Mutating a minibinder against a radical SAM protein

The target is a radical SAM protein from Bacillota.

Target sequence: MLLANKGYTAKDLIEQCRKLDEAGIEYYFVYMTGLAGKGNGYRNAVNSAKVFSKVNPRFISVDSLTLFPDTELYRMAQERKFIPAGEKERLEELQTFIKHLQIRTHLFANSVSNFYPTTAFLPKERDRSVSELQYIIDTVSEEEMQEYRRNLHTLG

Starting binder sequence: MSEAKRKLLERLQQPALFAKLVASGEAIFKMNVGRDGEPRSYIVLRDGRVFEFDYDTQEYVEVKR

Folding the sequences together gives this model.
């Protein structure tokens, strides 16, 4: 069962998940890097990890924010009311989320929206995933990541 | 550019290609959850080739039938 965290407080989500756990019903979350906007990735990762550490998801799927036309967030970005996070910040957000997640679960950050597709069984693979993300963060510049992503739309 | 950085960028060429093909409609990304609760992710190309994400190698690997 997919649980969307729209319109719920953290308390409500935790209580709903406790009921699902008692019923033996498995559930999963989608976490989206970049959704908090530029400059907010670290705080969003820490706060989200705290909440998710109080529940028992079968797995967590990680996407990276894509701004589609016809959405309010796209319109806000066009009007400079929302500033999208850079690629490096999104990787740092994911790394921070992994560092702070205090439960046994399976992380799926391997969708096509992610600059670096990866998965991790947590906590077993936490150190490997954090190290790999740190290597990319230290090795590939923001400009290179942006150019790489832009070239996805232009290469034949 | 260091050799390590070059190898990293070469490794990323496949997922970048798949992202482009999905965006153009020439491939489909899908995720299934099996009876054991284990999620599996696939890239299905228009020509019928299927790639599954391998947890050990952390890459999409062609599925042989």
């Amino acid at each position: 069962m997919l649980l969307a965290n729209k319109g719920y407080t953290a308390k409500d989500l935790i209580e709903q998940c406790r009921k699902l756990d008692e019923a033996g019903i498995e559930y999963y979350f989608v976490y989206m890097t970049g959704l908090a906007g530029k400059g907010n990735g670290y705080r969003n990762a820490v706060n989200s990890a705290k909440v998710f550490s109080k529940v028992n998801p079968r797995f967590i799927s990680v996407d990276s924010l894509t701004l589609f036309p016809d959405t309010e967030l796209y319109r806000m970005a066009q009007e400079r009311k929302f500033i999208p996070a850079g690629e490096k910040e999104r990787l740092e957000e994911l790394q921070t989320f992994i560092k702070h997640l205090q439960i046994r679960t399976h992380l799926f950050a391997n969708s096509v929206s992610n600059f670096y597709p990866t998965t991790a069984f947590l906590p077993k693979e936490r150190d490997r995933s954090v190290s790999e993300l740190q290597y990319i963060i230290d090795t590939v510049s923001e400009e290179e990541m942006q150019e790489y992503r832009r070239n996805l739309h232009t290469l034949g | 550019m260091s050799e390590a950085k070059r190898k990293l960028l070469e490794r990323l060429q496949q997922p970048a290609l798949f992202a482009k093909l999905v965006a153009s409609g020439e491939a489909i990304f899908k995720m299934n959850v099996g009876r054991d609760g284990e999620p599996r992710s696939y890239i299905v190309l228009r020509d019928g080739r299927v790639f599954e994400f391998d947890y050990d190698t952390q890459e999409y690997v062609e599925v042989k039938r």

Every structure and every effect on binding described here comes from computation, not from experiment.

Problem 1. In the starting design, our parent, strand residue Met31 packs on target Phe59, and strand residue Tyr60 hydrogen-bonds to the backbone of target Asn110. What do M31E and Y60H do together?

Solution. Predicted affinity decreases, and the mutant cannot be placed reliably on the target. A charge beside the nonpolar Phe59 ring may be costly, but neither mutation is tested alone.

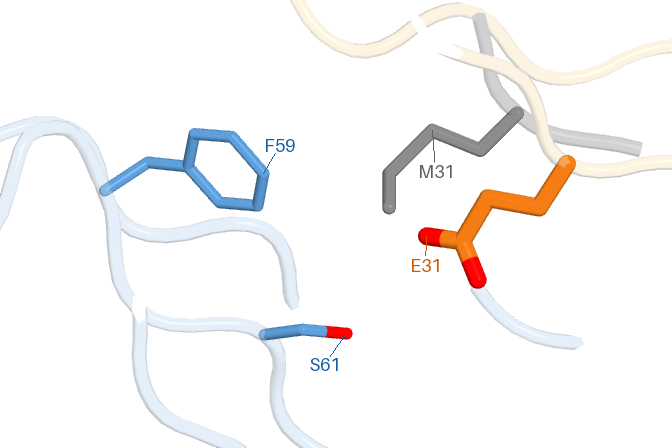
M31E near target Phe59 and Ser61, with the old side chain gray, the new one orange and target residues blue. These views use one predicted model apiece and draw its polar contacts as dashes; the description keeps to bonds found in a majority of the models.

Problem 2. In the binder's first helix, Leu9 has no lasting target contact, Pro15 rests on target Pro117, and Val22 on target Val112. How does a mutant with L9R, P15A and V22I fare?

Solution. It comes out far ahead in the prediction and becomes the parent. Ala15 and Ile22 keep the old partners, while Arg9 grazes target Tyr135, Thr139 and Val140. Binder Leu8 gains target Glu132, and binder Arg11 lets go of target Tyr116. Replacing proline may regularize the helix, though the credit cannot be divided.

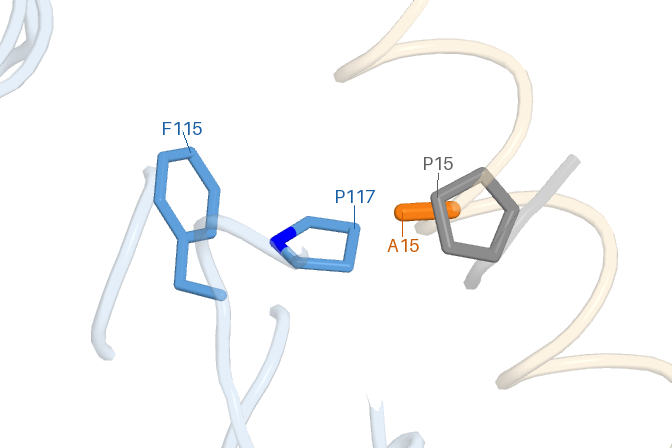
P15A beside target Phe115 and Pro117.

Problem 3. Arg11, in the same binder helix, forms a salt bridge with target Glu132 while lying near the like charge of target Arg128. What follows from R11H?

Solution. The mutation is computed to be strongly unfavorable. His11 holds no persistent contact. Shorter and mostly neutral, histidine gives up the salt bridge, which probably outweighs any relief from repulsion.

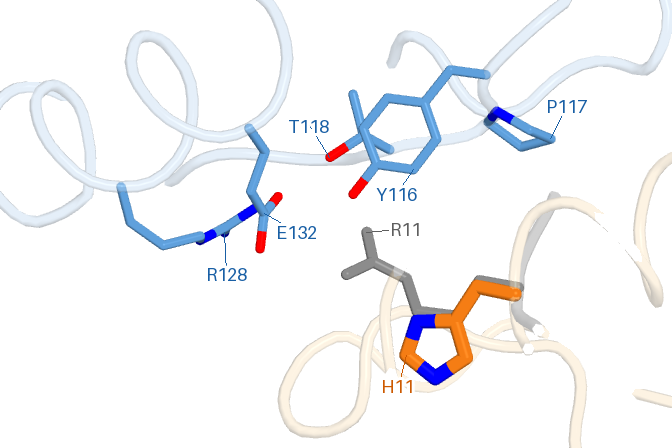
R11H with target Tyr116, Pro117, Thr118, Arg128 and Glu132.

Problem 4. Binder loop residue Tyr55 lies against target His106, Phe108, Thr119 and Phe121. What is the effect of Y55I?

Solution. The prediction hardly moves, and the parent stays. Ile55 retains Thr119 and Phe121, suggesting that a smaller nonpolar side chain covers enough of this patch.

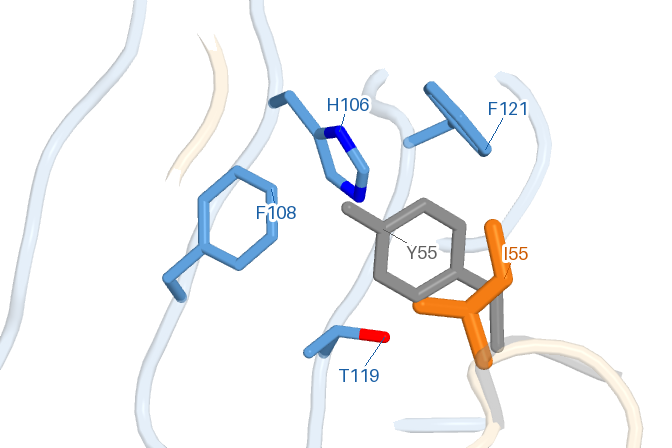
Y55I against target His106, Phe108, Thr119 and Phe121.

Problem 5. Binder helix residue Leu12 packs on target Phe115, Tyr116 and Ile136. On the binder's strands, Glu38 pairs with target Arg58, hydrogen-bonds to His106 and touches Phe108, while Phe53 covers target Asn110, Pro117, Thr118 and Thr119. Where do L12Y, E38D and F53M leave the design?

Solution. Far behind in the prediction. Tyr12 keeps its partners and adds target Val140, but Asp38 loses the His106 bond, and Met53 loses both threonines. Reduced strand coverage or crowding at position 12 could be responsible.

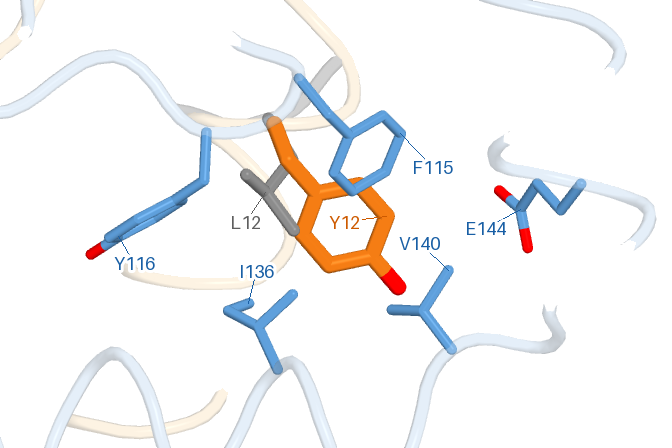
L12Y among target Phe115, Tyr116, Ile136, Val140 and Glu144.

Problem 6. The parent's Leu12 sits against target Phe115, Tyr116 and Ile136. What happens with L12G alone?

Solution. Predicted affinity decreases sharply. Gly12 keeps none of these contacts, and binder Arg11 returning to target Tyr116 does not compensate. Glycine probably leaves a hydrophobic patch uncovered and may also loosen the helix.

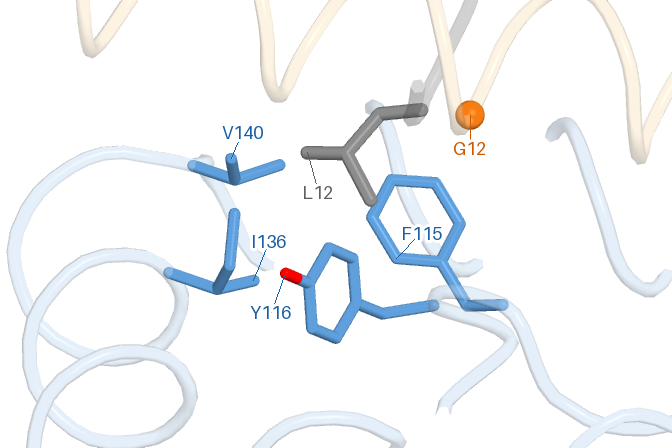
L12G with target Phe115, Tyr116, Ile136 and Val140.

Problem 7. Binder Tyr55 touches target His106, Phe108, Thr119 and Phe121. How does Y55F, which removes its hydroxyl, compare?

Solution. It comes out level in the prediction and is not adopted. Phe55 keeps all but Phe121. As with isoleucine, nonpolar packing seems sufficient without the hydroxyl.

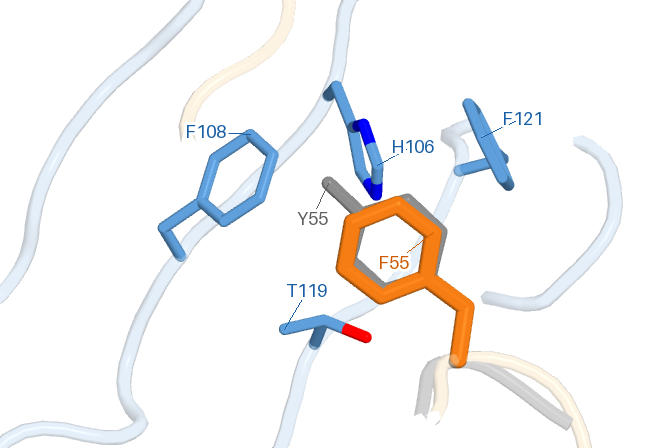
Y55F against target His106, Phe108, Thr119 and Phe121.

Problem 8. Binder helix residue Lys5 leans on target Tyr135, and binder Phe53 spans target Asn110, Pro117, Thr118 and Thr119. What do K5E and F53L do?

Solution. The pair is computed to be unfavorable. Glu5 still meets Tyr135, but Leu53 retains only Asn110. As with methionine, the replacement covers less than the flat ring did, a plausible cause, although the charge reversal at position 5 may also matter.

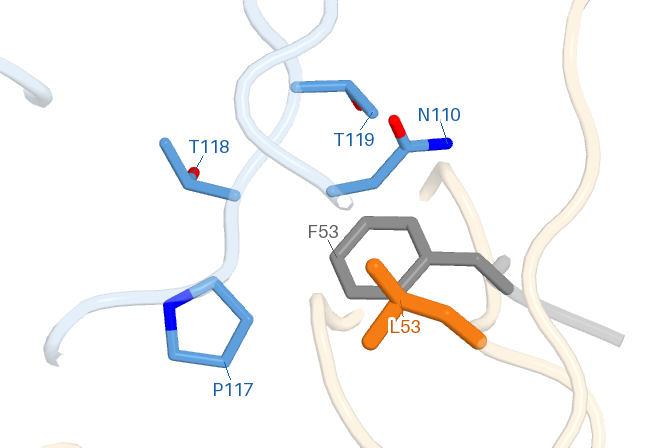
F53L with target Asn110, Pro117, Thr118 and Thr119.

Problem 9. Binder Leu12 contacts target Phe115, Tyr116 and Ile136. On the binder's strands, Val33 touches target Phe59, and Gln58 hydrogen-bonds to target Thr118, Thr119 and Arg128. What results from L12K, V33L and Q58M?

Solution. Predicted affinity decreases greatly, and no dependable binding arrangement emerges. Without one, chemistry is the only guide: lysine brings charge to a hydrophobic patch, and methionine cannot reproduce glutamine's hydrogen bonds.

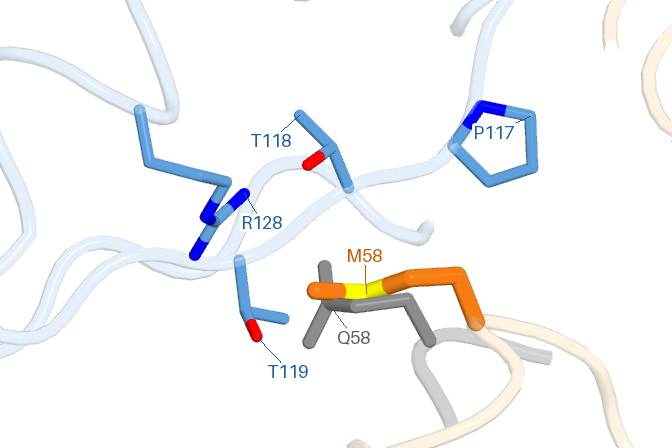
Q58M near target Pro117, Thr118, Thr119 and Arg128.

Problem 10. Binder Arg9 brushes target Tyr135, Thr139 and Val140. Further along the helix, Ala23 touches target Leu155, while strand residue Val33 meets target Phe59. How do R9K, A23E and V33T fare?

Solution. This mutant falls well behind in the prediction. Lys9 packs on Tyr135, Glu23 lies against target Asn151, and Thr33 loses Phe59. Binder Asp36 also loses a backbone hydrogen bond to target Arg58. Added polarity near nonpolar surfaces may hurt, but no single cause is isolated.

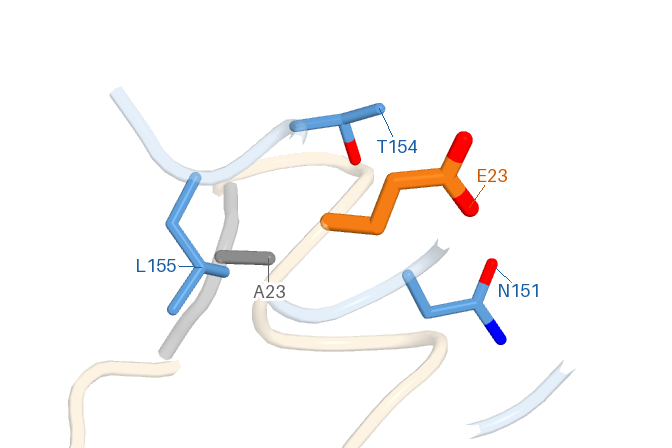
A23E beside target Asn151, Thr154 and Leu155.

Problem 11. Binder Arg9 skims target Tyr135, Thr139 and Val140, and binder Glu38 engages target Arg58, His106 and Phe108. Binder strand residue Ile43 just reaches target Val112. What about R9Q, E38Q and I43L?

Solution. The combination is computed to be highly unfavorable. Gln9 hydrogen-bonds to Tyr135, and Leu43 remains marginal. Gln38 keeps His106 but loses Phe108 and the Arg58 salt bridge. Giving these up with little in return may explain part of the drop.

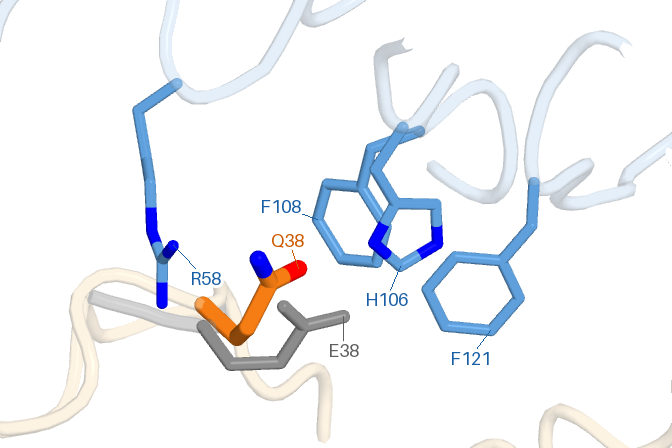
E38Q with target Arg58, His106, Phe108 and Phe121.

Problem 12. The parent's Glu38 has a salt bridge to target Arg58, a hydrogen bond to His106 and contact with Phe108. What does E38Y do?

Solution. Predicted affinity increases, making this mutant the parent. Tyr38 still hydrogen-bonds to His106 and packs on target Arg58, Phe59, His106 and Phe108. The salt bridge is therefore dispensable, apparently because a broad ring repays its loss in a way glutamine does not. Elsewhere, binder Ala23 gains target Asn151, while binder Ile22 and Val33 lose their contacts.

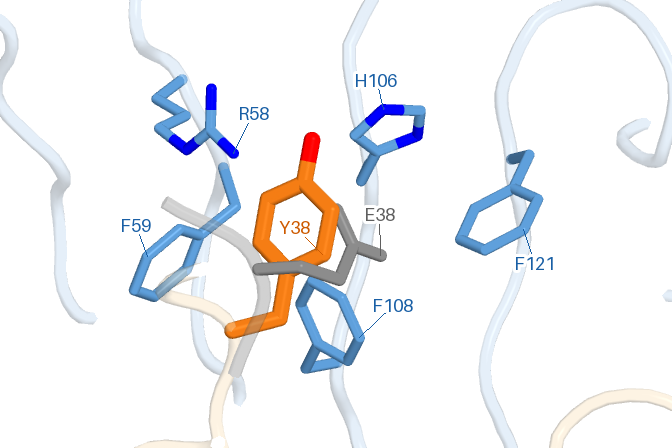
E38Y among target Arg58, Phe59, His106, Phe108 and Phe121.

Problem 13. Binder Lys5 packs on target Tyr135, and binder Tyr60 bonds to the backbone of target Asn110. What is the result of K5Q with Y60F?

Solution. The mutant comes out ahead in the prediction, and both mutations carry forward. Gln5 stays on Tyr135, Phe60 only brushes target Asn110 and Pro117, and binder Ile22 regains target Val112. The old hydrogen bond is evidently not essential, but the contacts do not clearly explain the gain.

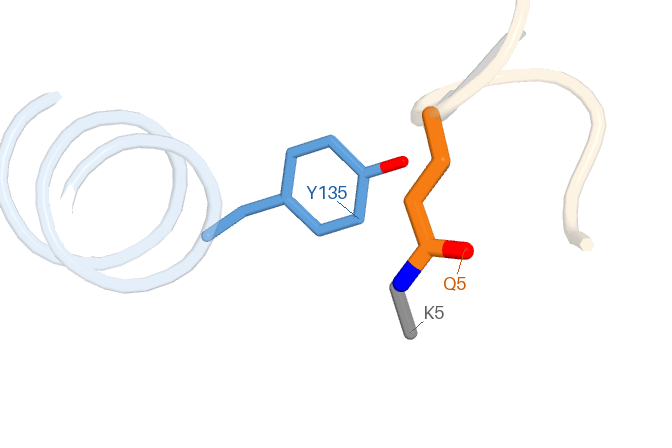
K5Q beside target Tyr135.

Problem 14. On the binder's strands, Gly37 grazes target Phe59, Gln58 hydrogen-bonds to target Thr118, Thr119 and Arg128, and Phe60 lightly touches target Asn110 and Pro117. How do G37Q, Q58L and F60T compare?

Solution. They bring a large decrease in predicted affinity. Gln37 and Leu58 make only glancing contacts, and Thr60 makes none that last. Leucine's side chain cannot hydrogen-bond, so the lost Gln58 network is a likely contributor, consistent with the mutant containing Q58M.

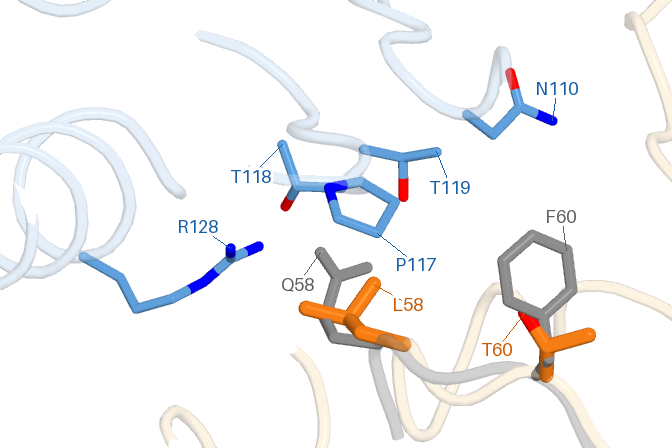
Q58L and F60T with target Asn110, Pro117, Thr118, Thr119 and Arg128.

Problem 15. Met1, at the binder's amino terminus, is in faint contact with target Tyr135. What does M1D do?

Solution. Predicted affinity is essentially unchanged, so the parent is kept. Asp1 is just as peripheral, which probably explains why its charge matters little.

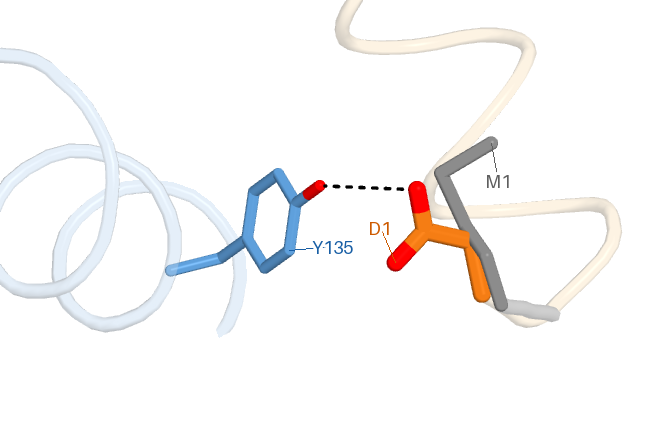
M1D near target Tyr135.

Problem 16. Binder Met1 grazes target Tyr135, and binder Ile22 packs on target Val112. What follows from M1Y and I22K?

Solution. The mutant comes out behind in the prediction. Tyr1 has no stable contact, and Lys22 trades Val112 for a hydrogen bond to the backbone of target Thr154. Binder Phe29 loses target Ser111, and binder Ser41 loses a bond to target Asn110. Since position 1 tolerated aspartate, lysine displacing nonpolar packing is the likelier cause.

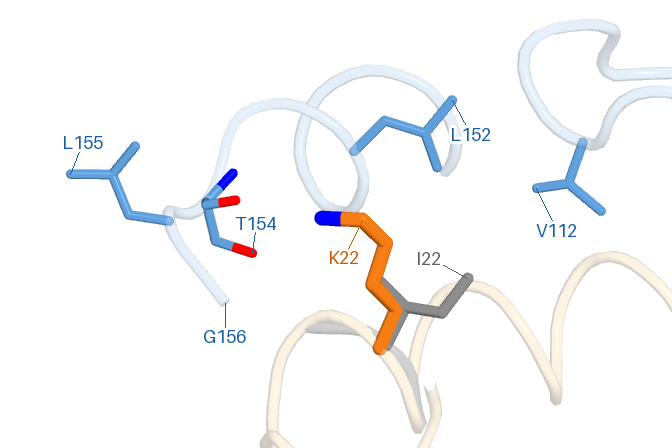
I22K with target Val112, Leu152, Thr154, Leu155 and Gly156.

Problem 17. Binder Ile22 touches target Val112, binder Ala23 meets target Asn151, and binder Tyr55 covers target Phe108, Thr119 and Phe121. What do I22F, A23V and Y55R do?

Solution. The set is computed to be unfavorable. Phe22 adds target Leu152 and Leu155, Val23 keeps Asn151, and Arg55 loses Phe121. Phenylalanine at 55 also lost Phe121 without penalty, so the new charge there, or crowding at 22 and 23, is a more plausible explanation.

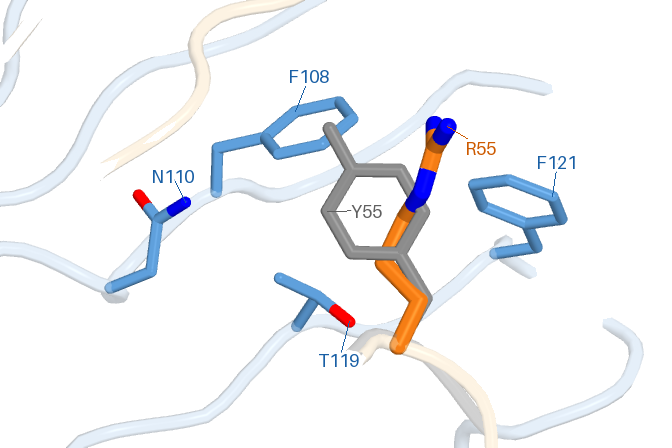
Y55R with target Phe108, Asn110, Thr119 and Phe121.

The best design overall is the mutant from Problem 13, carrying K5Q, L9R, P15A, V22I, E38Y and Y60F. It comes out far ahead of the start in the prediction, with a confidently modelled interface.

Final binder sequence: MSEAQRKLRERLQQAALFAKLIASGEAIFKMNVGRDGYPRSYIVLRDGRVFEFDYDTQEFVEVKR

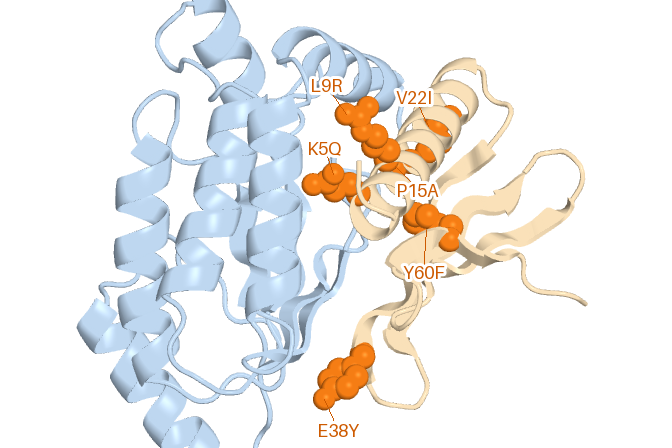
The final complex, with the target pale blue, the binder pale orange and side chains that differ from the start shown as orange spheres.

Along the binder's helix, the predictions favor leucine at 12 against target Phe115, Tyr116 and Ile136, and arginine at 11 to pair with target Glu132. Single mutations support both. Binder Leu8 extends this packing. Arginine at 9, alanine at 15 and isoleucine at 22 are favored as a group, as are glutamine at 5 and phenylalanine at 60.

On the binder's sheet, the predictions favor tyrosine at 38, which combines packing around target Arg58, Phe59 and Phe108 with a hydrogen bond to His106. Evidence from combined mutations supports keeping phenylalanine at 53 over target Asn110 and Pro117 to Thr119, and glutamine at 58 to bond with target Thr118, Thr119 and Arg128. Binder position 55 accepts tyrosine, phenylalanine or isoleucine, and position 1 tolerates aspartate.

The predictions argue against glycine at 12 and histidine at 11. Less directly, they discourage new charges at 12, 22, 31 and 55, nonaromatic residues at 53, and nonpolar ones at 58.